# Supplementary Note: Substitutions in a Nanobody Modelled Against a Bacteroidota Four Helix Bundle Protein

The target was a four helix bundle protein from Bacteroidota, and the nanobody was modelled on a helical face of mixed chemistry. Hydrophobic and aromatic side chains (target L5, V103, I105 and Y107) sat among many basic ones (R8, R71, K78, K100, R108 and K115), with acidic E4 and E97 near one edge. A binder therefore had to cover greasy patches and answer positive charge within the same small area. All of this is computed: the structures are models, and each outcome is a predicted ranking, not a laboratory measurement. Residues are numbered sequentially along each chain.

Target sequence: MRKELENRLIEFSIQIFELSKVVEKDYFETYLLNQLMRSSASAALNYGEAQGAESKKDFIHKVSLVLKELRESNVNLKILAKTGSVSDQSLMEKASEESKQLVSIFYRTAQTAKKNQGN

Starting nanobody: QVQLQESGGGLVQAGGSLRLSCAASGSNFIFKLMDWDRQAPGKQRELVATIDTNGNALYADSVKGRFTISRDNAKNTVYLQMNSLKPEDTAVYYCNALYEDDDGEFYDYWGQGTQVTVSS

Computed backbone of the complex, before any changes:
Amino acid sequence: MRKELENRLIEFSIQIFELSKVVEKDYFETYLLNQLMRSSASAALNYGEAQGAESKKDFIHKVSLVLKELRESNVNLKILAKTGSVSDQSLMEKASEESKQLVSIFYRTAQTAKKNQGN
Amino acid sequence: QVQLQESGGGLVQAGGSLRLSCAASGSNFIFKLMDWDRQAPGKQRELVATIDTNGNALYADSVKGRFTISRDNAKNTVYLQMNSLKPEDTAVYYCNALYEDDDGEFYDYWGQGTQVTVSS
Repeated sequence: MRKELENRLIEFSIQIFELSKVVEKDYFETYLLNQLMRSSASAALNYGEAQGAESKKDFIHKVSLVLKELRESNVNLKILAKTGSVSDQSLMEKASEESKQLVSIFYRTAQTAKKNQGN
Repeated sequence: QVQLQESGGGLVQAGGSLRLSCAASGSNFIFKLMDWDRQAPGKQRELVATIDTNGNALYADSVKGRFTISRDNAKNTVYLQMNSLKPEDTAVYYCNALYEDDDGEFYDYWGQGTQVTVSS
């Protein structure tokens, strides 16, 4: 499961990269895309680091950072969608849906890790 | 009030199969995720399989290729087909359903668990 989730986060970053190619880029859209590329990549990087966590508490912290970056990515995608600047609605919908699914999965991952910590 | 009820657990010989079911009642929610966890005595709770609304599934490495998760959204029911069972699969299996409301808030619901025992 952990390796599949890491790959899914990496592929999400690639979806964001591909999405950036179909956005009409003015100042605001460029700002949004830069932040989106940062947050999606950071989610993958933080989960990669969680694989080497020193403790259950350290793992929970790192997974919580993954969740934070994914929630930021999800909100960013909502804003981008409302700009009307995306020319490929299929890519927009796929990225938005994947961000929502990833948020749910990492919320659940954090909850299971917390149960194992005993509270 | 949402309630989750697991069924289909029991005693089976190694190499055998079981099919777990978990039905959610008390709501018309479409759950964002439905999962199976397990916990053996003295061991940590393990996420076994998860399935989203589109049918995309993830599996623990220990069960991949042997277990299949599926869901019926119309019945609010999740299933776990467990094949090629091993003694190390012996555990209490718990169903979970995750709801996300319109504001993005998550609500977890858990079943009481069903015992699966695999004899050698």

In the starting model, binder L33 (CDR1) lay against target S104 and I105, while binder D35 (CDR1) and D37 (framework) formed salt bridges with target R108. CDR3 supplied L98, against target S104 and Y107, and F106, against target V103, S104 and Y107. This design was the first parent.

## 1. L33E, D52Y and G104Y

The mutant combined L33E in CDR1, D52Y in CDR2 and G104Y in CDR3. It ranked far worse than the parent, which was retained. In the parent, L33 covered target S104 and I105, D52 lay against target Q101, and G104 only just reached target R71. The model could not place the mutant reliably, so no new contacts can be read. Putting a charge where leucine had met I105 probably hurt, but the three substitutions cannot be separated.

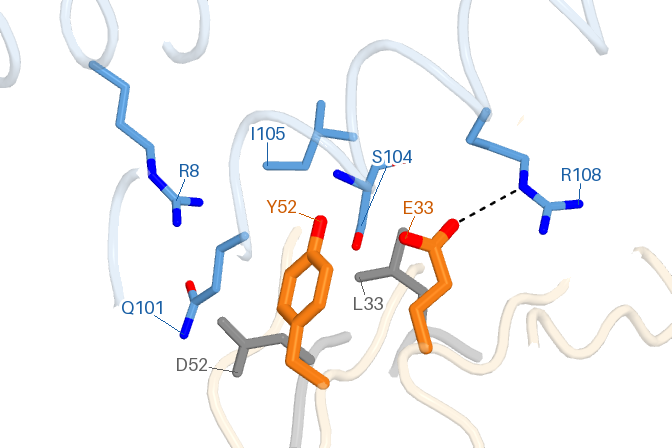
Close-up of L33E and D52Y, with the old side chains in gray, the new ones in orange, and target residues R8, Q101, S104, I105 and R108 in blue. Throughout, dashed lines are the polar contacts of just the one model drawn; the text follows the consensus of the predictions, so the two can differ.

## 2. D35W, L98H and F106H

Here D35W altered CDR1, while L98H and F106H altered CDR3. Predicted affinity decreased sharply, and the parent stayed in place. D35 had paired with target R108; L98 and F106 had together covered target S104 and Y107, with F106 also reaching V103. No dependable pose emerged for the mutant. The likely cost was the loss of a negative charge facing R108 together with two hydrophobic side chains, though their shares are unknown.

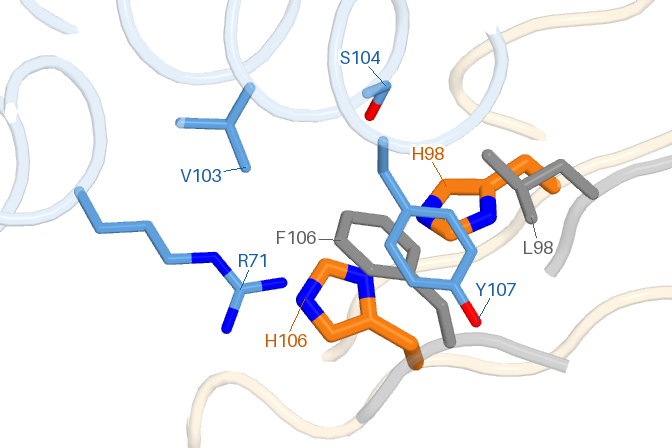
Close-up of L98H and F106H with target residues R71, V103, S104 and Y107.

## 3. N54K, Y59I and F106W

This mutant carried N54K and Y59I in CDR2 and F106W in CDR3. It ranked about level with the parent, which was not replaced. W106 kept the contacts of F106 with target V103, S104 and Y107, as might be expected when one large aromatic replaces another. K54 touched target E97 only lightly, and I59 lost the backbone hydrogen bond that Y59 had made with the backbone of target M1. The D37 salt bridge with target R108 also disappeared, while binder D108 gained a hydrogen bond to target Y107. These gains and losses may have offset one another.

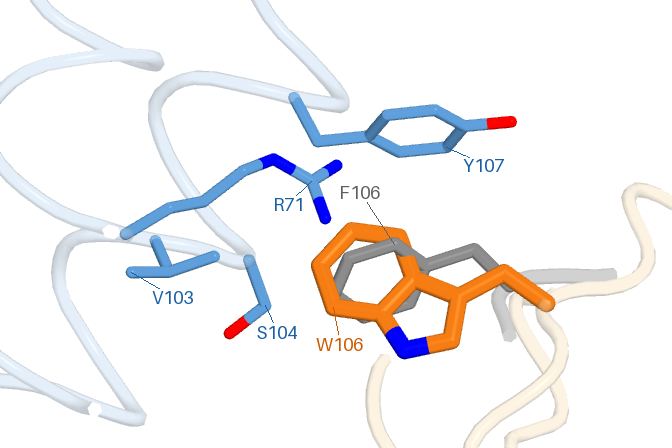
Close-up of F106W with target residues R71, V103, S104 and Y107.

## 4. L33Q, N54T and F106W

L33Q in CDR1 was combined with N54T in CDR2 and F106W in CDR3. The mutant ranked worse, and the parent was kept. L33 had rested on target S104 and I105, N54 had made slight contact with target E97 and Q101, and F106 had covered V103, S104 and Y107. The model gave no trustworthy placement for the mutant. Polar glutamine was probably a poorer partner for I105 than leucine, but N54T could also have contributed.

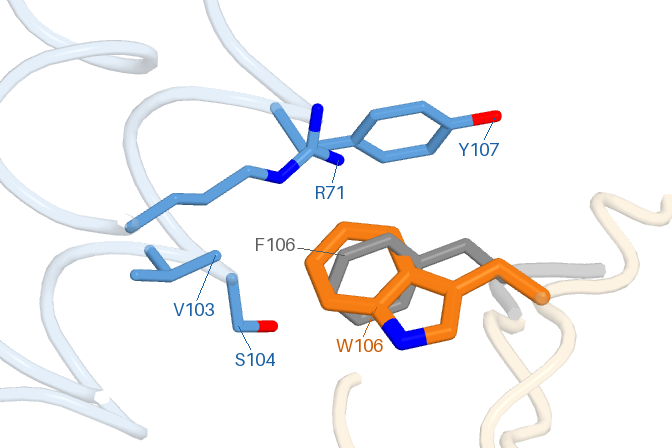
Close-up of F106W with target residues R71, V103, S104 and Y107.

## 5. K32T, D52L and N56S

K32T changed CDR1, and D52L and N56S changed CDR2. By the model this mutant was more likely to bind, and it became the new parent. L52 kept the contact with target Q101 and added I105, a natural match between hydrophobic side chains. T32 retained a light touch on target S104 but no longer reached K100, where the original lysine had brought like charge. S56 made slight contact with target R8 and Q101, where N56 had no steady partner. A hydrogen bond from N96 to target R108 was lost. The gain belongs to the set, not to any one substitution.

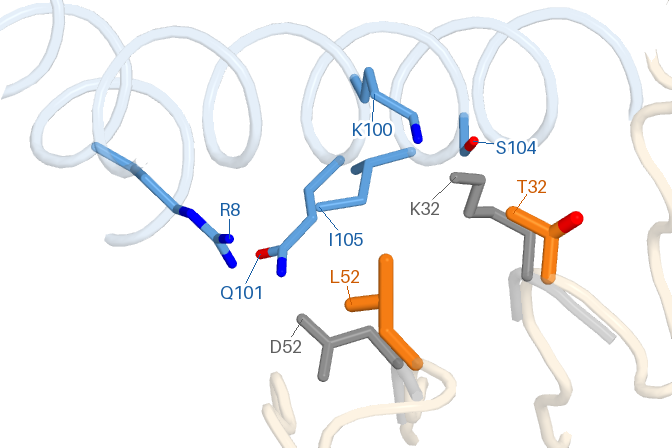
Close-up of K32T and D52L with target residues R8, K100, Q101, S104 and I105.

## 6. L33N and F106L

The next mutant paired L33N in CDR1 with F106L in CDR3. It ranked worse than the parent, which was carried on. L33 had covered target S104, I105 and R108; N33 lost I105 and touched the other two only lightly. F106 had spanned target R71, V103, S104 and Y107, whereas L106 held only Y107. Both new side chains were smaller, which probably left part of the surface uncovered. A new hydrogen bond from D37 to target T112 came with the loss of its salt bridge to R108.

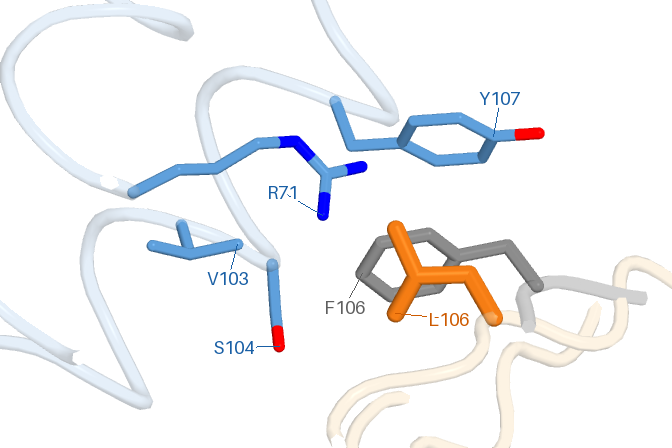
Close-up of F106L with target residues R71, V103, S104 and Y107.

## 7. D35E, S56T and Y59W

D35E in CDR1 was tested with S56T and Y59W in CDR2. Predicted affinity decreased, so the parent was unchanged. E35 preserved the salt bridge with target R108 but not the closer packing of D35. T56 behaved much like S56, and W59 lost the backbone hydrogen bond with target M1. Binder D108 gained a salt bridge with R108 while D37 lost its own. Keeping the charge at position 35 was evidently not enough for this combination; the longer side chain may have disturbed the arrangement around R108.

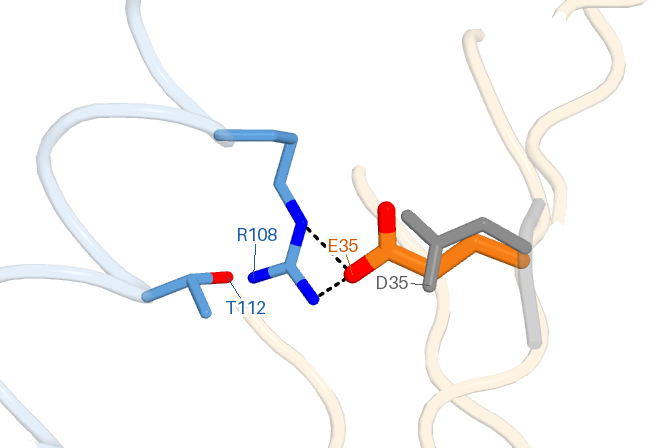
Close-up of D35E with target residues R108 and T112.

## 8. L33Y, E100A and F106M

This mutant joined L33Y in CDR1 to E100A and F106M in CDR3. It ranked far worse, leaving the parent in place. Y33 still met target S104, I105 and R108, so the listed contacts show no fault there. A100 gave up the slight contact that E100 had made with target S104. M106 kept V103 and Y107 but lost R71 and S104, and L58 no longer packed against I105. Replacing an aromatic side chain with methionine may have weakened this patch, although the result belongs to all three substitutions.

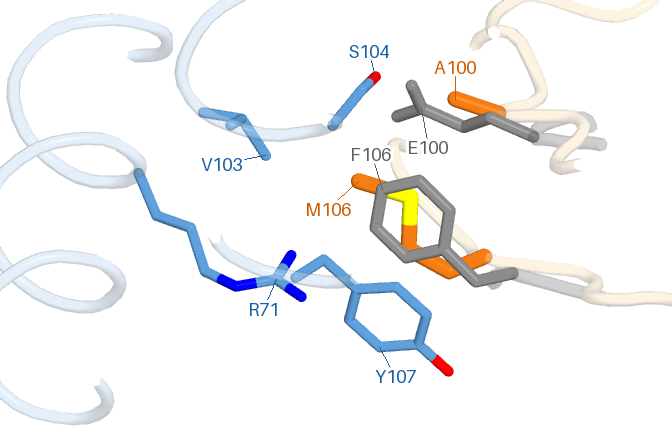
Close-up of E100A and F106M with target residues R71, V103, S104 and Y107.

## 9. L33Y and F106Y

Two substitutions were made, L33Y in CDR1 and F106Y in CDR3. The mutant was much less likely to bind, by the model, and the parent was retained. Y33 reproduced the contacts of L33 with target S104, I105 and R108. Y106 kept R71, V103 and Y107, losing only S104. Such small changes do not account for so large a drop. The added polarity of two hydroxyl groups is one possible cost, but the contacts do not prove it.

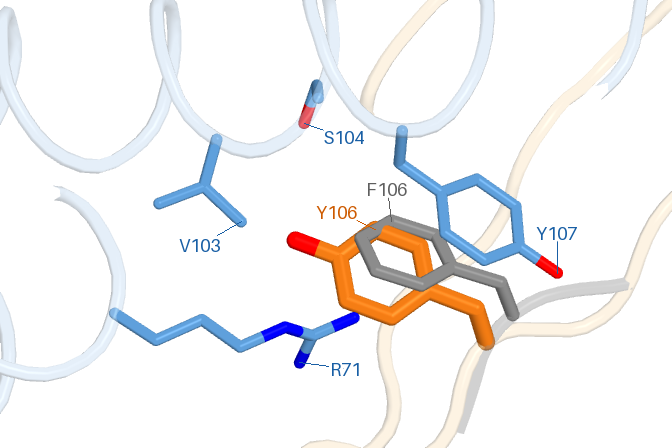
Close-up of F106Y with target residues R71, V103, S104 and Y107.

## 10. L33V and S56I

L33V in CDR1 was combined with S56I in CDR2. The mutant ranked far worse, and the parent did not change. L33 had covered target S104, I105 and R108, and S56 had lightly touched R8 and Q101. The mutant's pose was too uncertain to compare contacts. Valine is smaller than leucine and may have filled the site less well, while isoleucine offered no polar group to R8 or Q101; either could have mattered.

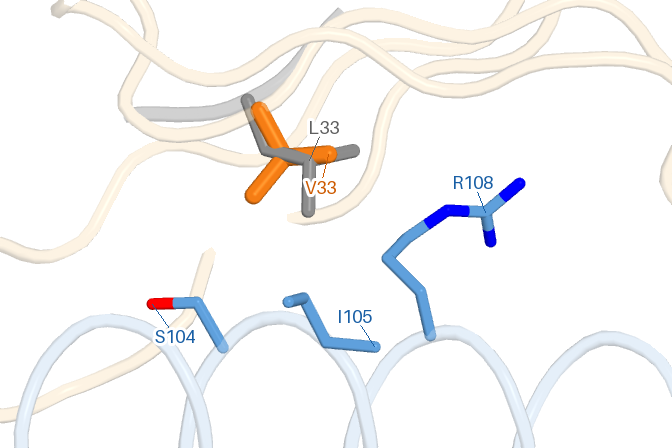
Close-up of L33V with target residues S104, I105 and R108.

## 11. L52I and L58F

Both substitutions, L52I and L58F, fell in CDR2. The outcome was a worse ranking, with the parent kept. I52 still lay against target Q101 but lost I105, which L52 had also covered. F58 held on to L5 and I105, exchanging E4 for M1. Hydrophobic character was preserved at both positions, so side-chain shape or size probably mattered, but the pair cannot be split.

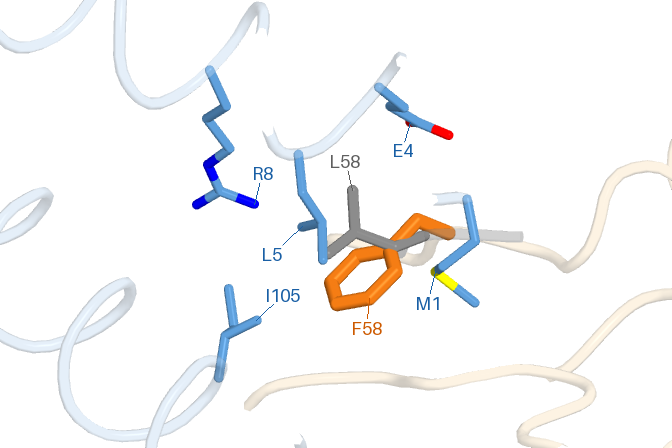
Close-up of L58F with target residues M1, E4, L5, R8 and I105.

## 12. A57T and L98Y

A57T in CDR2 was introduced with L98Y in CDR3. This mutant ranked better and became the parent. Y98 kept target Y107, gave up S104, and reached R108 and Q111, which suits a larger side chain with both aromatic and polar character. T57 made no steady contact, whereas A57 had lightly touched E4. Elsewhere, N54 gained a hydrogen bond to target E97, and the backbone of G104 gained one to R71. Neither substitution was tested alone.

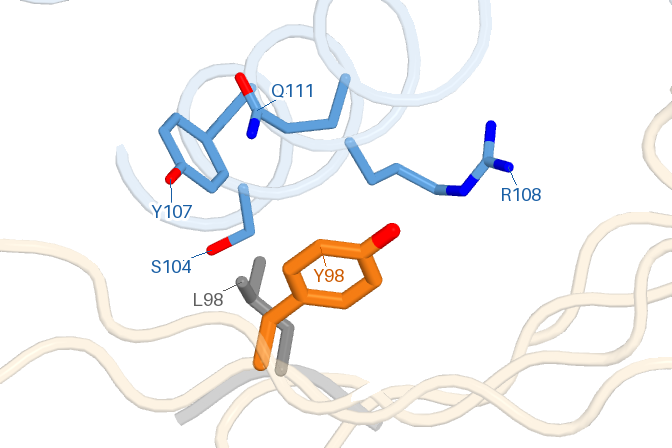
Close-up of L98Y with target residues S104, Y107, R108 and Q111.

## 13. D35Y, L58R and Y59H

D35Y changed CDR1, while L58R and Y59H changed CDR2. Predicted affinity fell steeply, and the parent stood. D35 had held a salt bridge with target R108, L58 had covered M1, L5 and I105, and Y59 had only brushed M1 and E4. The mutant had no reliable pose. Removing the acid opposite R108 and placing a charge among hydrophobic neighbors were both plausible causes.

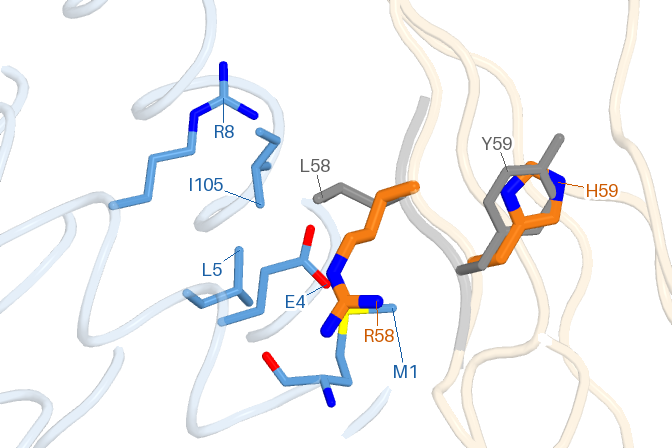
Close-up of L58R and Y59H, laid onto the earlier design's pose, with target residues M1, E4, L5, R8 and I105.

## 14. L52T, L58Q and F106N

Three positions changed to polar residues: L52T and L58Q in CDR2, and F106N in CDR3. The mutant ranked far worse than the parent, which remained. T52 still met target Q101, but Q58 lost I105, and N106 kept only Y107 of the four residues F106 had covered. New polar contacts, including a hydrogen bond from S56 to target R8, did not compensate. The likely reason was reduced hydrophobic cover, shared among the substitutions in unknown proportion.

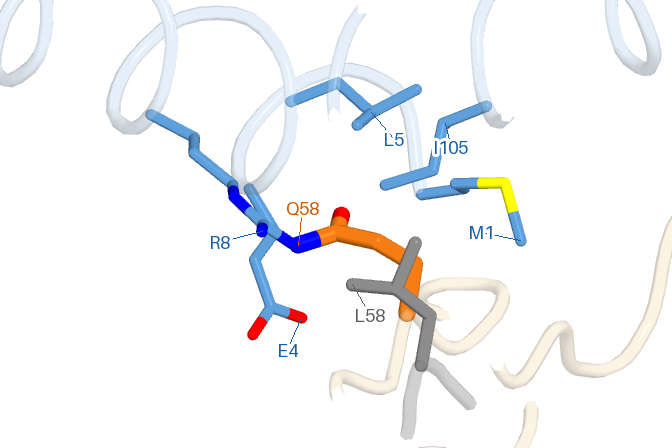
Close-up of L58Q with target residues M1, E4, L5, R8 and I105.

## 15. S56E and D108W

S56E in CDR2 accompanied D108W in CDR3. By the model, the mutant was far less likely to bind, and the parent was kept. E56 exchanged a hydrogen bond to target Q101 for a salt bridge with R8, but it also sat close to acidic E98. D108 had made hydrogen bonds to target Y107 and Q111; W108 kept only a faint contact with Y107. Losing those polar contacts probably outweighed the new salt bridge.

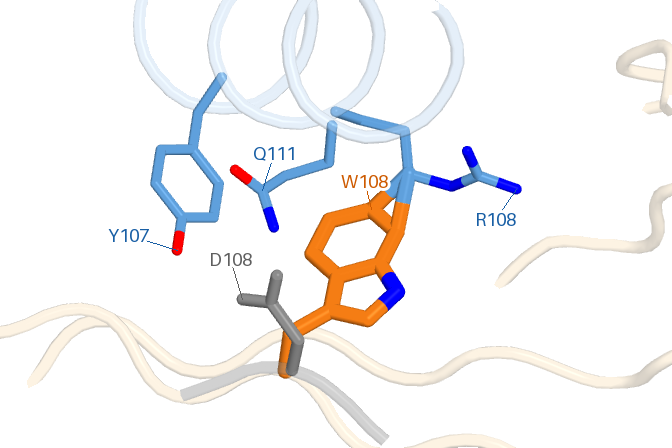
Close-up of D108W with target residues Y107, R108 and Q111.

## 16. Y98F and D108Q

In CDR3, Y98F was paired with D108Q. This mutant ranked far worse, so the parent held. F98 kept target Y107 and R108 but lost Q111, perhaps because it lacked tyrosine's hydroxyl. Q108 kept its hydrogen bond to Q111 and lost all contact with Y107. The contacts explain only part of so large a fall.

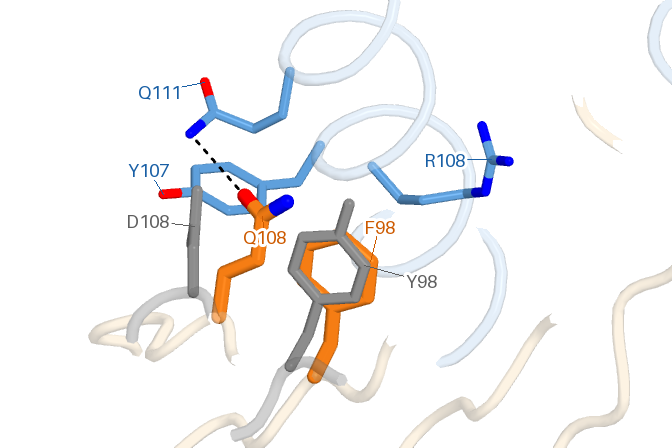
Close-up of Y98F and D108Q with target residues Y107, R108 and Q111.

## 17. T53S, Y98L and E100Y

T53S changed CDR2, while Y98L and E100Y changed CDR3. The mutant ranked better and replaced the parent. L98 returned to target S104 and Y107, giving up R108 and Q111. Y100 lay against target K100 and V103, where E100 had only touched S104; an aromatic side chain could plausibly serve both neighbors. S53 made light contact with E97 and Q101, and N54 moved its hydrogen bond from E97 to Q101. The improvement cannot be assigned to one substitution.

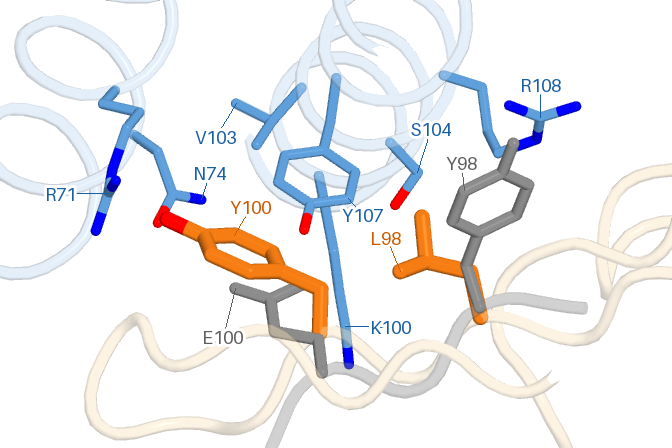
Close-up of Y98L and E100Y with target residues R71, N74, K100, V103, S104, Y107 and R108.

## 18. D35S, Y59R and D108F

This mutant carried D35S in CDR1, Y59R in CDR2 and D108F in CDR3. Its ranking was about the same as the parent's, and the parent was retained. S35 replaced the salt bridge to target R108 with a hydrogen bond. F108 covered Y107, R108 and Q111 but lost the hydrogen bond to Q111, while R59 made only slight contact with M1. N96 lost its contacts with R108, and Y100 gained a hydrogen bond to N74. Broader aromatic contact may have balanced the lost polar ones.

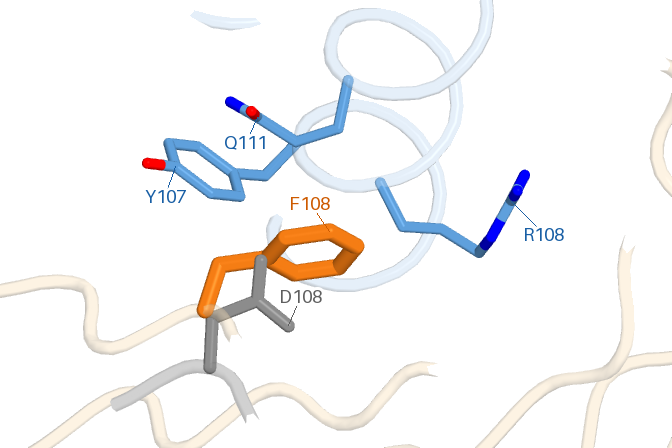
Close-up of D108F with target residues Y107, R108 and Q111.

## The final design

The best design overall was the parent set by T53S, Y98L and E100Y. It ranked far better than the starting nanobody, from which it differed by K32T, D52L, T53S, N56S, A57T and E100Y; position 98 had returned to leucine.

Final nanobody: QVQLQESGGGLVQAGGSLRLSCAASGSNFIFTLMDWDRQAPGKQRELVATILSNGSTLYADSVKGRFTISRDNAKNTVYLQMNSLKPEDTAVYYCNALYYDDDGEFYDYWGQGTQVTVSS

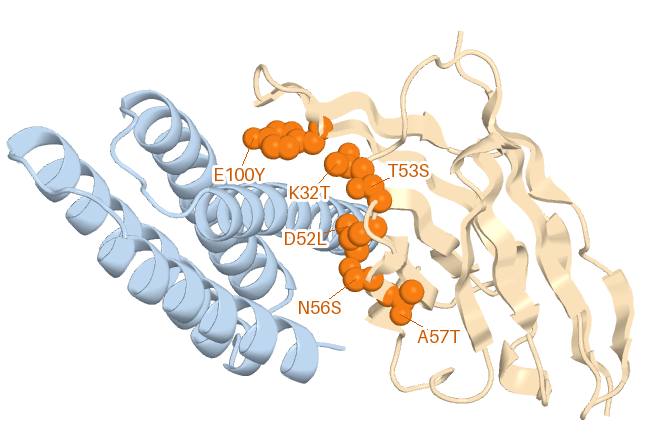
The whole final complex, with the target in pale blue, the binder in pale orange, and side chains that differ from the start as orange spheres.

## What this target wants from a binder

The predictions favored a hydrophobic core edged by acidic and polar contacts. Leucine at binder position 33 met target S104, I105 and R108, and every mutant that replaced it ranked worse, though always with other substitutions present. Leucine at 52 and 58 suited the area around Q101, L5 and I105; the polar, charged or differently shaped replacements tried after leucine was in place all accompanied losses.

In CDR3, position 106 favored a large aromatic side chain against target V103 and Y107. Phenylalanine was the safest choice, tryptophan gave mixed results, and tyrosine appeared in a mutant that fell far. Position 98 accepted leucine or tyrosine in improved designs, while tyrosine at 100 was part of the last improvement.

Around target R108, the predictions favored keeping acidic D35 and D37, although D37 was never varied and serine at 35 was tolerated in one combination. Aspartate at 108 was a sound choice beside Y107 and Q111, with phenylalanine a possible alternative. Small, polar serine at 56 fared better than the larger replacements tried.

The main things to avoid were charge or added polarity at the leucine positions and small or polar replacements for F106. Because every mutant combined substitutions, these remain modelled preferences, best tested one at a time.